Biochemist: This site on the small ribosomal subunit protein uS8, from Candidatus Woykebacteria, is largely loop, with greasy side chains lying among charged groups and exposed backbone. A binder has to cover the grease without stranding the polar groups.

The target is MISDPIADMLTTIKNGYMAKKEVVRVPSSEFKKKLLKKLVDLEYIKSVIVDDSGKKIDIELLYRNSSPGIVRVKRISKPSLRVYVSKKRLPKVSLLSTIILSTPAGLLTAFEARGKGVGGEVICEVW

The starting minibinder, of 64 residues, is GFDELRREVKRIVEEFADYTRAVIFEELYYLFKRYVKKEGYDEEEVAIVIREEYERTKKELRSR

Co-folded model of the target and the binder:
Amino acid sequence: MISDPIADMLTTIKNGYMAKKEVVRVPSSEFKKKLLKKLVDLEYIKSVIVDDSGKKIDIELLYRNSSPGIVRVKRISKPSLRVYVSKKRLPKVSLLSTIILSTPAGLLTAFEARGKGVGGEVICEVW
Amino acid sequence: GFDELRREVKRIVEEFADYTRAVIFEELYYLFKRYVKKEGYDEEEVAIVIREEYERTKKELRSR
């Protein structure tokens, strides 16, 4: 069995929104902290707090006028099949969704990666 | 070329500043469809301009 902690976290966030929860909790990792920080900056979630033990992350979900911050997620690159793209093969920038890549310059949206002229691993798509 | 589009995006983002990203982009979607379908602009080009102005306006609002 091949685990995918990033897919698990994204599913937990999505399910939390569907259940109208205020906070969801996931096991901590350095990559999850970076990805969640990016989601906070993009205003898809409200905040993140690593608990006192350092083992868990509490993710505060974002609602405005009863509307959730995220309505859909898709895991793209997986441990069973990684997806990398060069700058010339970046996903097209679409209006409604945001694709996040892991690049040498950090976690970037496809929009940001195009502006910086870098490619990378295509992590996920968020609506 | 996209001066009017940028002004319309700024107005919408400012008007809906208290809403989630998803709601703001639902409003911007109607503007996107007008430029792409009625005026024939390229989809990706219009999406890029809208996202540029969205980010610029959000940055302005945060600095106020």
């Amino acid at each position: 069995m091949i685990s995918d902690p990033i897919a698990d976290m994204l599913t937990t966030i999505k399910n939390g929104y569907m259940a109208k929860k205020e906070v969801v909790r996931v096991p901590s990792s350095e990559f999850k902290k970076k990805l969640l920080k990016k989601l906070v900056d993009l205003e898809y979630i409200k905040s993140v707090i690593v608990d006192d033990s350092g083992k868990k992350i509490d993710i505060e979900l974002l609602y405005r006028n009863s509307s959730p911050g995220i309505v859909r997620v898709k895991r793209i690159s997986k441990p069973s099949l990684r997806v990398y793209v060069s700058k010339k093969r970046l996903p097209k920038v679409s209006l409604l969704s945001t694709i996040i890549l892991s690049t040498p310059a950090g976690l970037l949206t496809a929009f940001e990666a195009r502006g910086k002229g870098v490619g990378g691993e295509v992590i996920c798509e968020v609506w | 070329g996209f001066d009017e589009l940028r002004r319309e995006v700024k107005r919408i983002v400012e008007e809906f500043a208290d809403y989630t990203r998803a709601v703001i982009f639902e409003e911007l979607y109607y503007l996107f469809k007008r430029y792409v379908k009625k005026e024939g602009y390229d989809e990706e080009e219009v999406a890029i301009v809208i996202r540029e102005e969205y980010e610029r306006t959000k940055k302005e609002l945060r600095s106020r």

Structural biologist: All structures and outcomes here come from computation, with nothing measured at the bench. Each design is compared with the incumbent, the best so far.

Biochemist: The binder's Y29, in helix 2, lies against the target's L95 and L96. What does Y29E do?

Structural biologist: Predicted binding is about the same, so the starting design stays. Glutamate reaches both leucines, which suggests that the aromatic ring is dispensable.

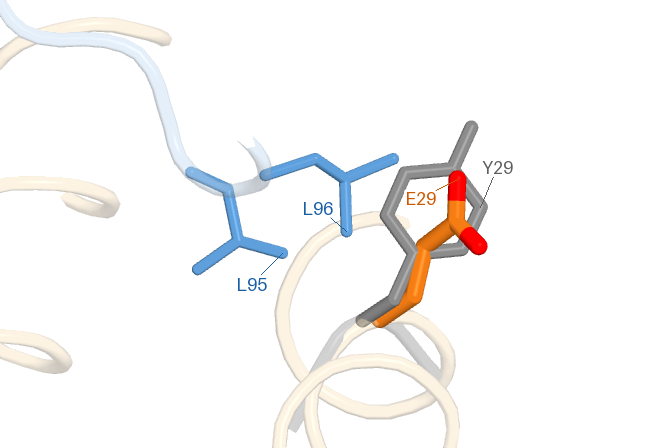
Y29E beside the target's L95 and L96, with the old side chain gray, the new one orange and target residues blue. These views use one predicted model apiece and draw its polar contacts as dashes; the description keeps to bonds found in a majority of the models.

Biochemist: In helix 3, the binder's R51 hydrogen-bonds to the target backbone at S94, L95 and S97. How about R51F?

Structural biologist: Predicted binding is stronger, and this becomes the incumbent. F51 rests against the target's V93, S94, L95 and F111, a largely nonpolar patch that probably suits a ring better than a charge. Nearby contacts shift too: the binder's R21 gains a hydrogen bond to the target's L42 backbone, and the binder's E43 pairs with the target's K92, while the binder's E44 leaves K92 and V93.

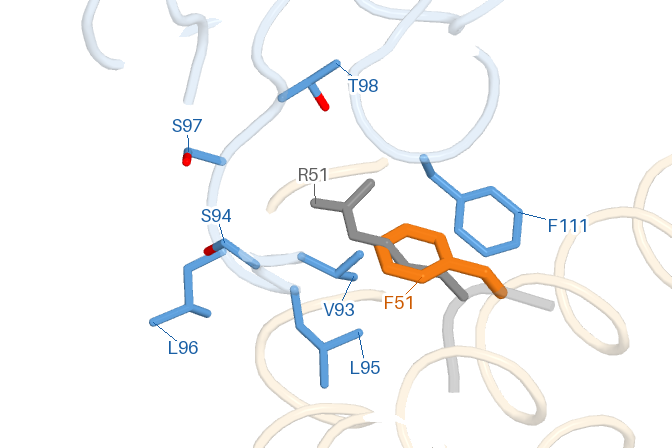
R51F among the target's V93, S94, L95, S97 and F111.

Biochemist: The binder's A22, in helix 2, has no steady contact with the target. And A22R?

Structural biologist: It is expected to help and is carried forward. Arginine hydrogen-bonds to the target's S67 and lies along V71, apparently spanning a gap that alanine cannot. The binder's Y29 loses touch with the target's L95.

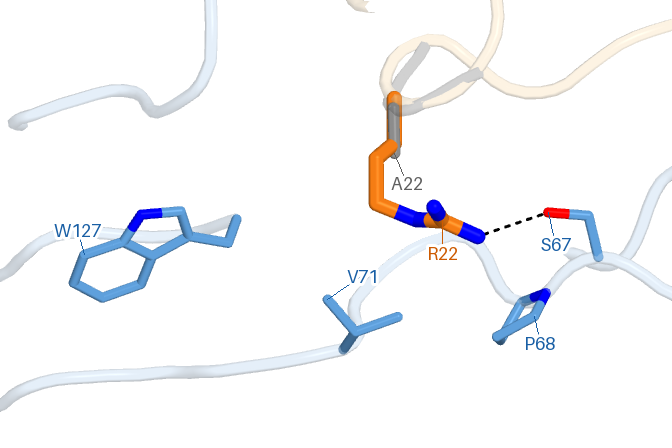
A22R with the target's S67, P68, V71 and W127.

Biochemist: Next is Y19E/Y29E. The binder's Y19, in a loop, touches the target's N65, and Y29 now touches only L96.

Structural biologist: This design is more likely to bind, by the model, and both mutations are kept. E19 hydrogen-bonds to N65 and E29 retains L96, although the binder's D18 loses a backbone hydrogen bond to N65 and its T20 leaves G69. Y29E alone is neutral in the starting design, which hints at Y19E, but the background differs and the credit remains uncertain.

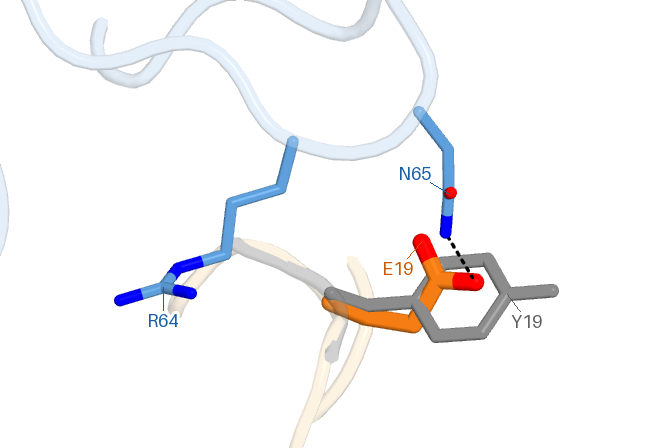
Y19E beside the target's R64 and N65.

Biochemist: The binder's E26, in helix 2, only grazes the target's L96. What about E26Q?

Structural biologist: Predicted binding hardly changes, and the incumbent stands. Glutamine is just as peripheral, so the charge here seems to matter little.

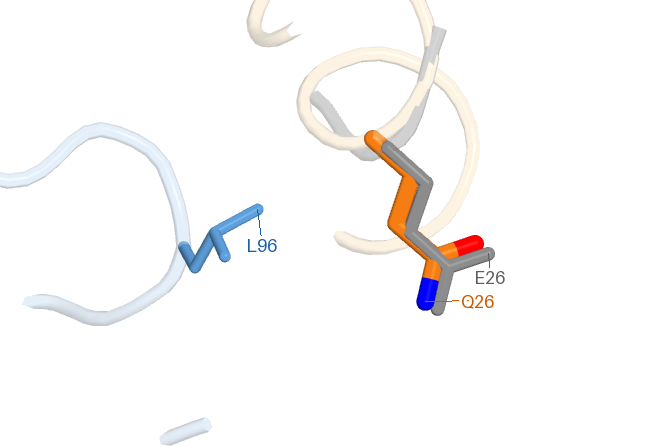
E26Q near the target's L96.

Biochemist: The binder's E44, in helix 3, forms a salt bridge with the target's R114. What happens with E44Q?

Structural biologist: That is expected to hurt, so E44 stays. Glutamine touches the target's K92 and V93 and hydrogen-bonds to the V93 backbone, but these contacts apparently do not repay the lost charge pair.

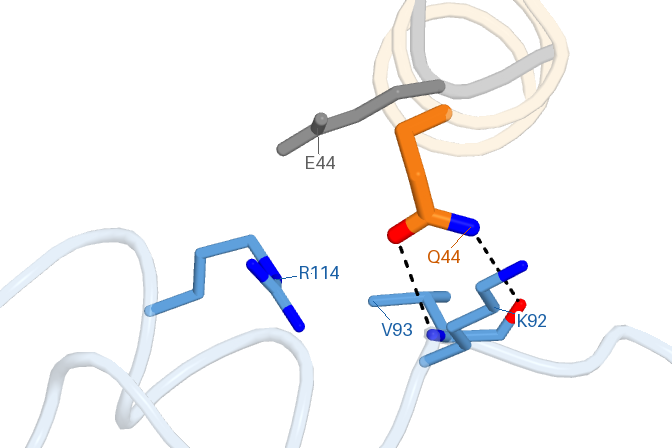
E44Q with the target's K92, V93 and R114.

Biochemist: Take R21W, in helix 2. The binder's R21 lies against the target's L42 and Y44, hydrogen-bonding to the backbone of the first and to the tyrosine.

Structural biologist: The design is far less likely to bind, by the model, and is dropped. It has no reliable placement on the target, so there are no new contacts to read. A rigid indole probably cannot reproduce arginine's reach and spread of hydrogen-bond donors.

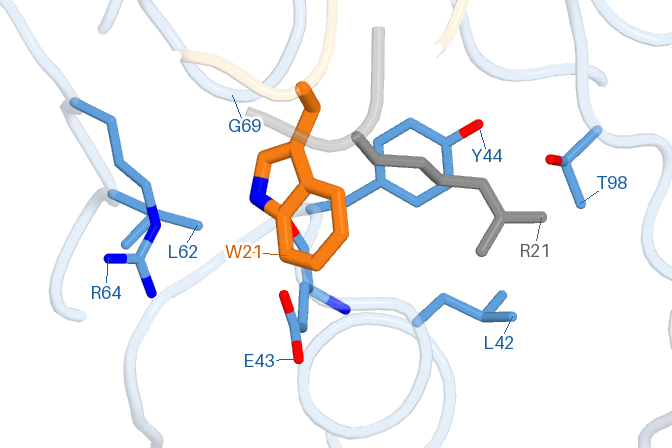
R21W laid onto the earlier design's pose, with target residues including L42, E43 and Y44.

Biochemist: The binder's E19 hydrogen-bonds to the target's N65. Does reversing the charge with E19R matter?

Structural biologist: Predicted binding is roughly level, and E19 is retained. Arginine merely brushes the target's R64, N65 and S67. Neither the negative charge nor that hydrogen bond looks essential, so the contacts do not readily explain the gain from Y19E/Y29E.

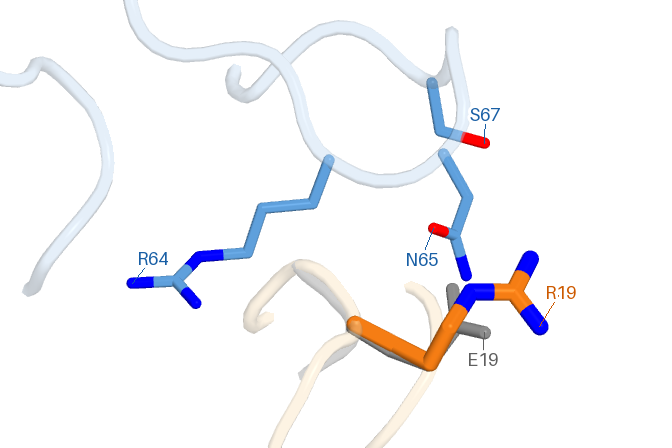
E19R near the target's R64, N65 and S67.

Biochemist: Now R21K/R62K. The binder's R21 holds the target's L42 and Y44, and its R62, in helix 3, forms a salt bridge with the target's E43.

Structural biologist: Predicted binding is much weaker, with no dependable docking, and both arginines stay. Lysine preserves the charge but lacks the flat guanidinium that donates hydrogen bonds in several directions. That may matter at either position, and this pair cannot tell us which.

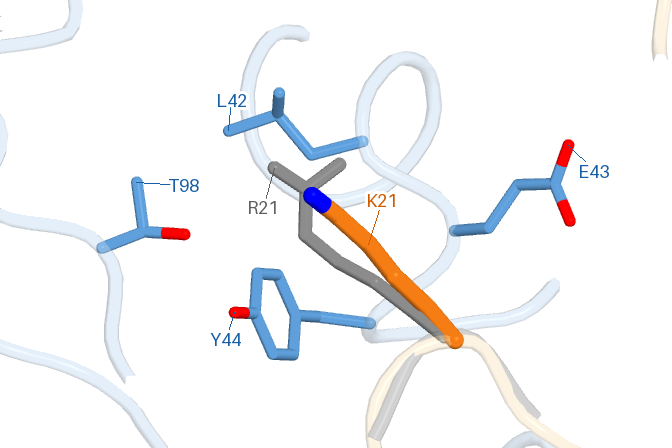
R21K with the target's L42, E43, Y44 and T98.

Biochemist: What of E29V/E43Q? The binder's E29 touches the target's L96, and the binder's own E43, in helix 3, pairs with the target's K92.

Structural biologist: Together they are expected to hurt badly, and neither is kept. V29 touches the target's L95 and L96, while Q43 has no lasting contact. The lost salt bridge is a plausible cause, but valine also favors helices less than glutamate does, and neither mutation is seen alone.

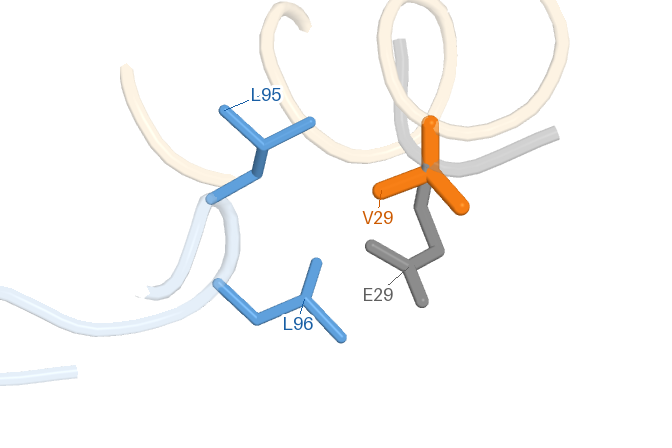
E29V beside the target's L95 and L96.

Biochemist: Then R21F, which puts a phenyl ring where the binder's arginine meets the target's L42 and Y44?

Structural biologist: Again the model makes binding far less likely and cannot place the binder with confidence. R21 remains. Phenylalanine has no side-chain donor, and alongside the tryptophan and lysine designs, this suggests a need for the guanidinium itself.

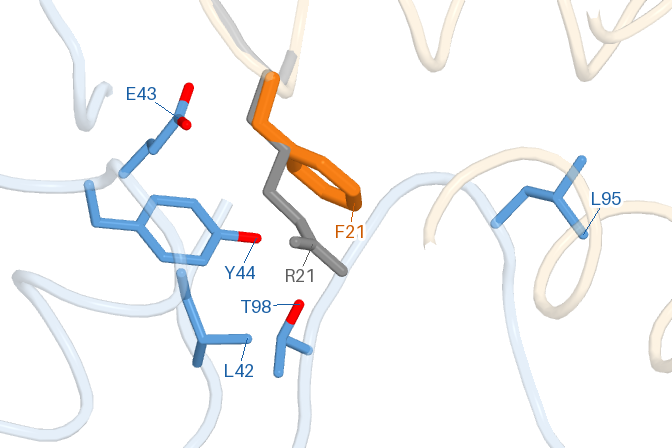
R21F laid onto the earlier design's pose, with target residues including L42, Y44 and T98.

Biochemist: Consider R22F/L28M, both in helix 2. The binder's R22 hydrogen-bonds to the target's S67 and touches V71, while its L28 scarcely reaches L95.

Structural biologist: Predicted binding is weaker, so the incumbent holds. F22 meets the target's V71 and W127 but gives up S67, and M28 remains marginal. Despite added contacts elsewhere, the binder also loses the bond from R21 to the target's L42 backbone and the salt bridge to K92. Those polar losses may explain the result, though neither mutation can be singled out.

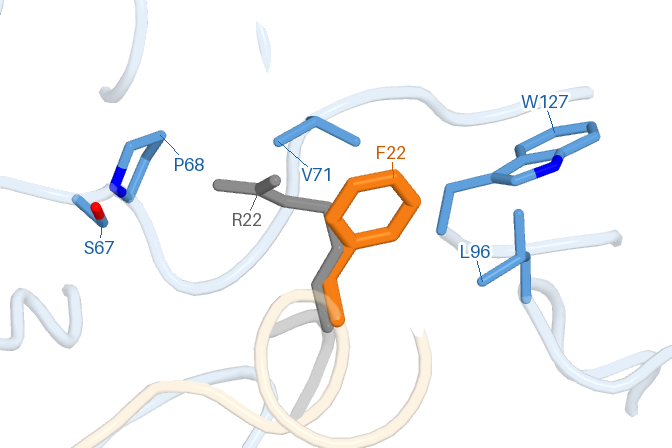
R22F with the target's S67, V71 and W127.

Biochemist: The binder's A47, in helix 3, makes only glancing contact with the target's V93 and L95. How does A47V fare?

Structural biologist: It is expected to make little difference and is not adopted. Valine does settle against V93, but the added nonpolar contact apparently buys little.

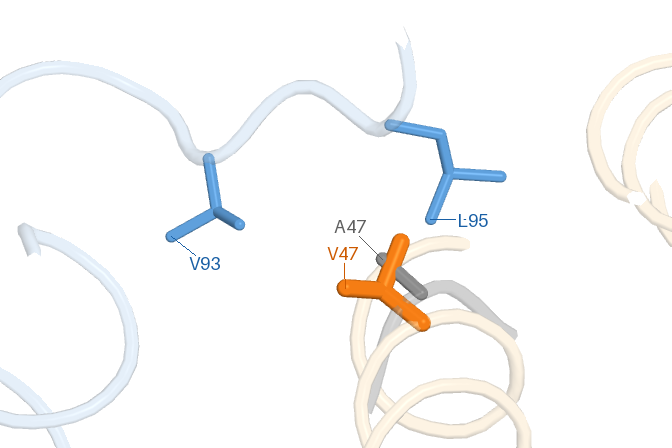
A47V beside the target's V93 and L95.

Biochemist: Its neighbor in the binder, I48, rests against the target's F111. And I48H?

Structural biologist: By the model, binding is about as likely as before, so I48 stays. Histidine keeps the F111 contact, while the target's V93 gains the binder's A47 and loses F51. The position seems to tolerate a more polar side chain.

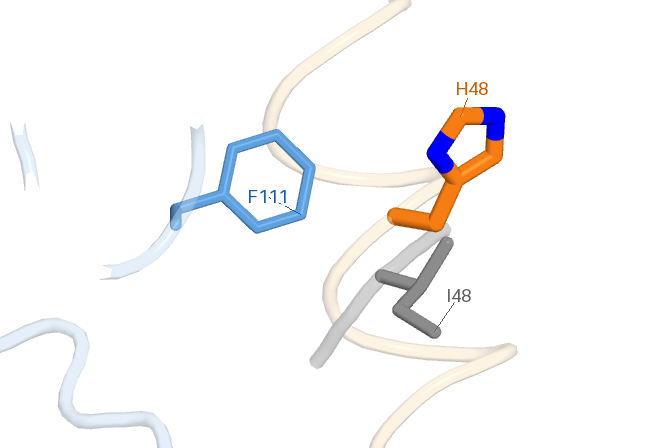
I48H beside the target's F111.

Biochemist: The binder's F25, in helix 2, lies against the target's L95. What does F25Y do?

Structural biologist: Predicted binding is much weaker, no trustworthy arrangement emerges, and F25 is kept. The only addition is a hydroxyl, which may be crowded or buried without a partner, although there is no reliable structure to confirm either.

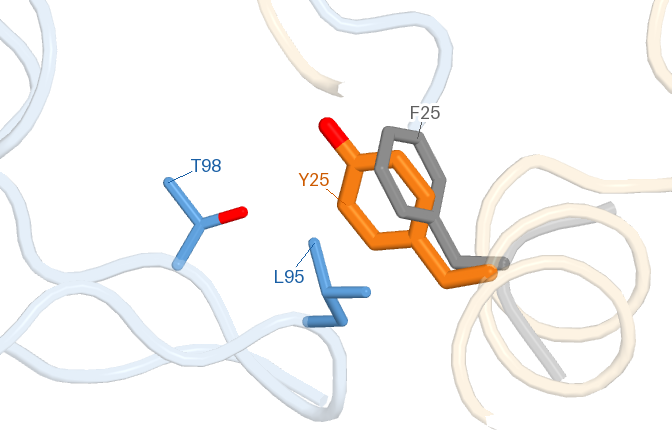
F25Y with the target's L95 and T98.

Biochemist: And A47T, where the binder's alanine just skims the target's V93 and L95?

Structural biologist: This is expected to help, and it becomes the incumbent. Threonine sits against V93, as the similarly shaped valine does without benefit. Its hydroxyl may suit a partly exposed spot, but it shows no hydrogen bond to the target, so the contacts leave the difference unexplained.

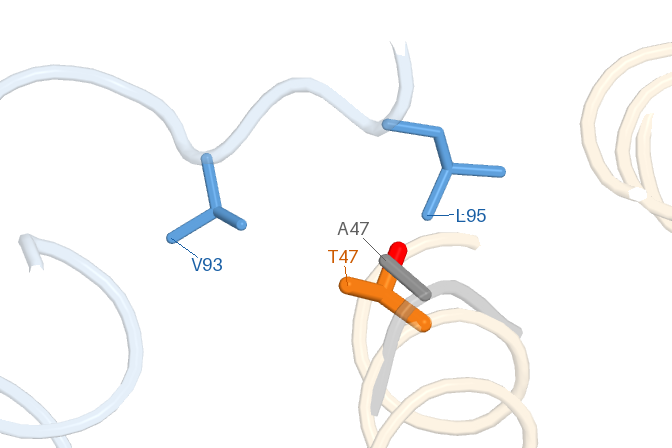
A47T beside the target's V93 and L95.

Biochemist: Which design is best overall?

Structural biologist: That last one, carrying Y19E/A22R/Y29E/A47T/R51F. Its predicted binding is far stronger than that of the starting design, and the interface is modelled with confidence.

Its sequence is GFDELRREVKRIVEEFADETRRVIFEELEYLFKRYVKKEGYDEEEVTIVIFEEYERTKKELRSR

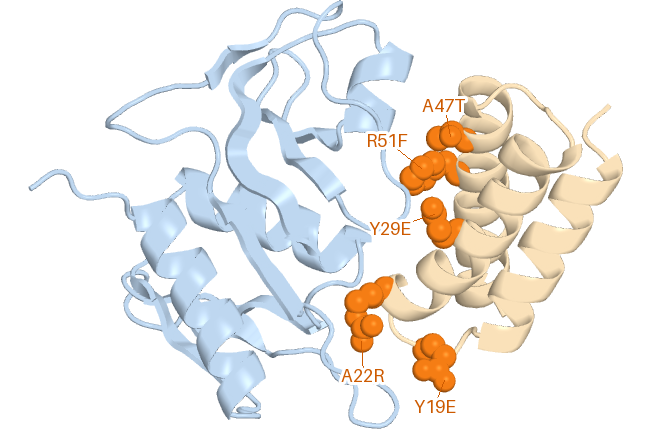
The whole final complex, with the target pale blue, the binder pale orange and the side chains that differ from the start as orange spheres.

Biochemist: So what does this target want from a binder?

Structural biologist: The predictions favor a nonpolar center with specific polar contacts around it. The binder's F25, F32, I50 and F51 gather around the target's L95, with F51 also reaching V93 and F111, though F32 and I50 are never varied. Threonine is preferred at binder position 47, beside V93. Arginine is favored at 21, for the target's L42 backbone and Y44, and at 22, for S67 and V71.

At the edges, the binder's K58 and R62 pair with the target's E43, and the binder's E43 with the target's K92, though none is tested alone. Glutamate beats glutamine at binder position 44, even if its salt bridge is not among the final steady contacts. Positions 19, 26 and 48 tolerate the swaps tried, and 29 accepts tyrosine or glutamate. The predictions argue against replacing R21, adding a hydroxyl to F25, or neutralizing the glutamates that face the target's basic residues.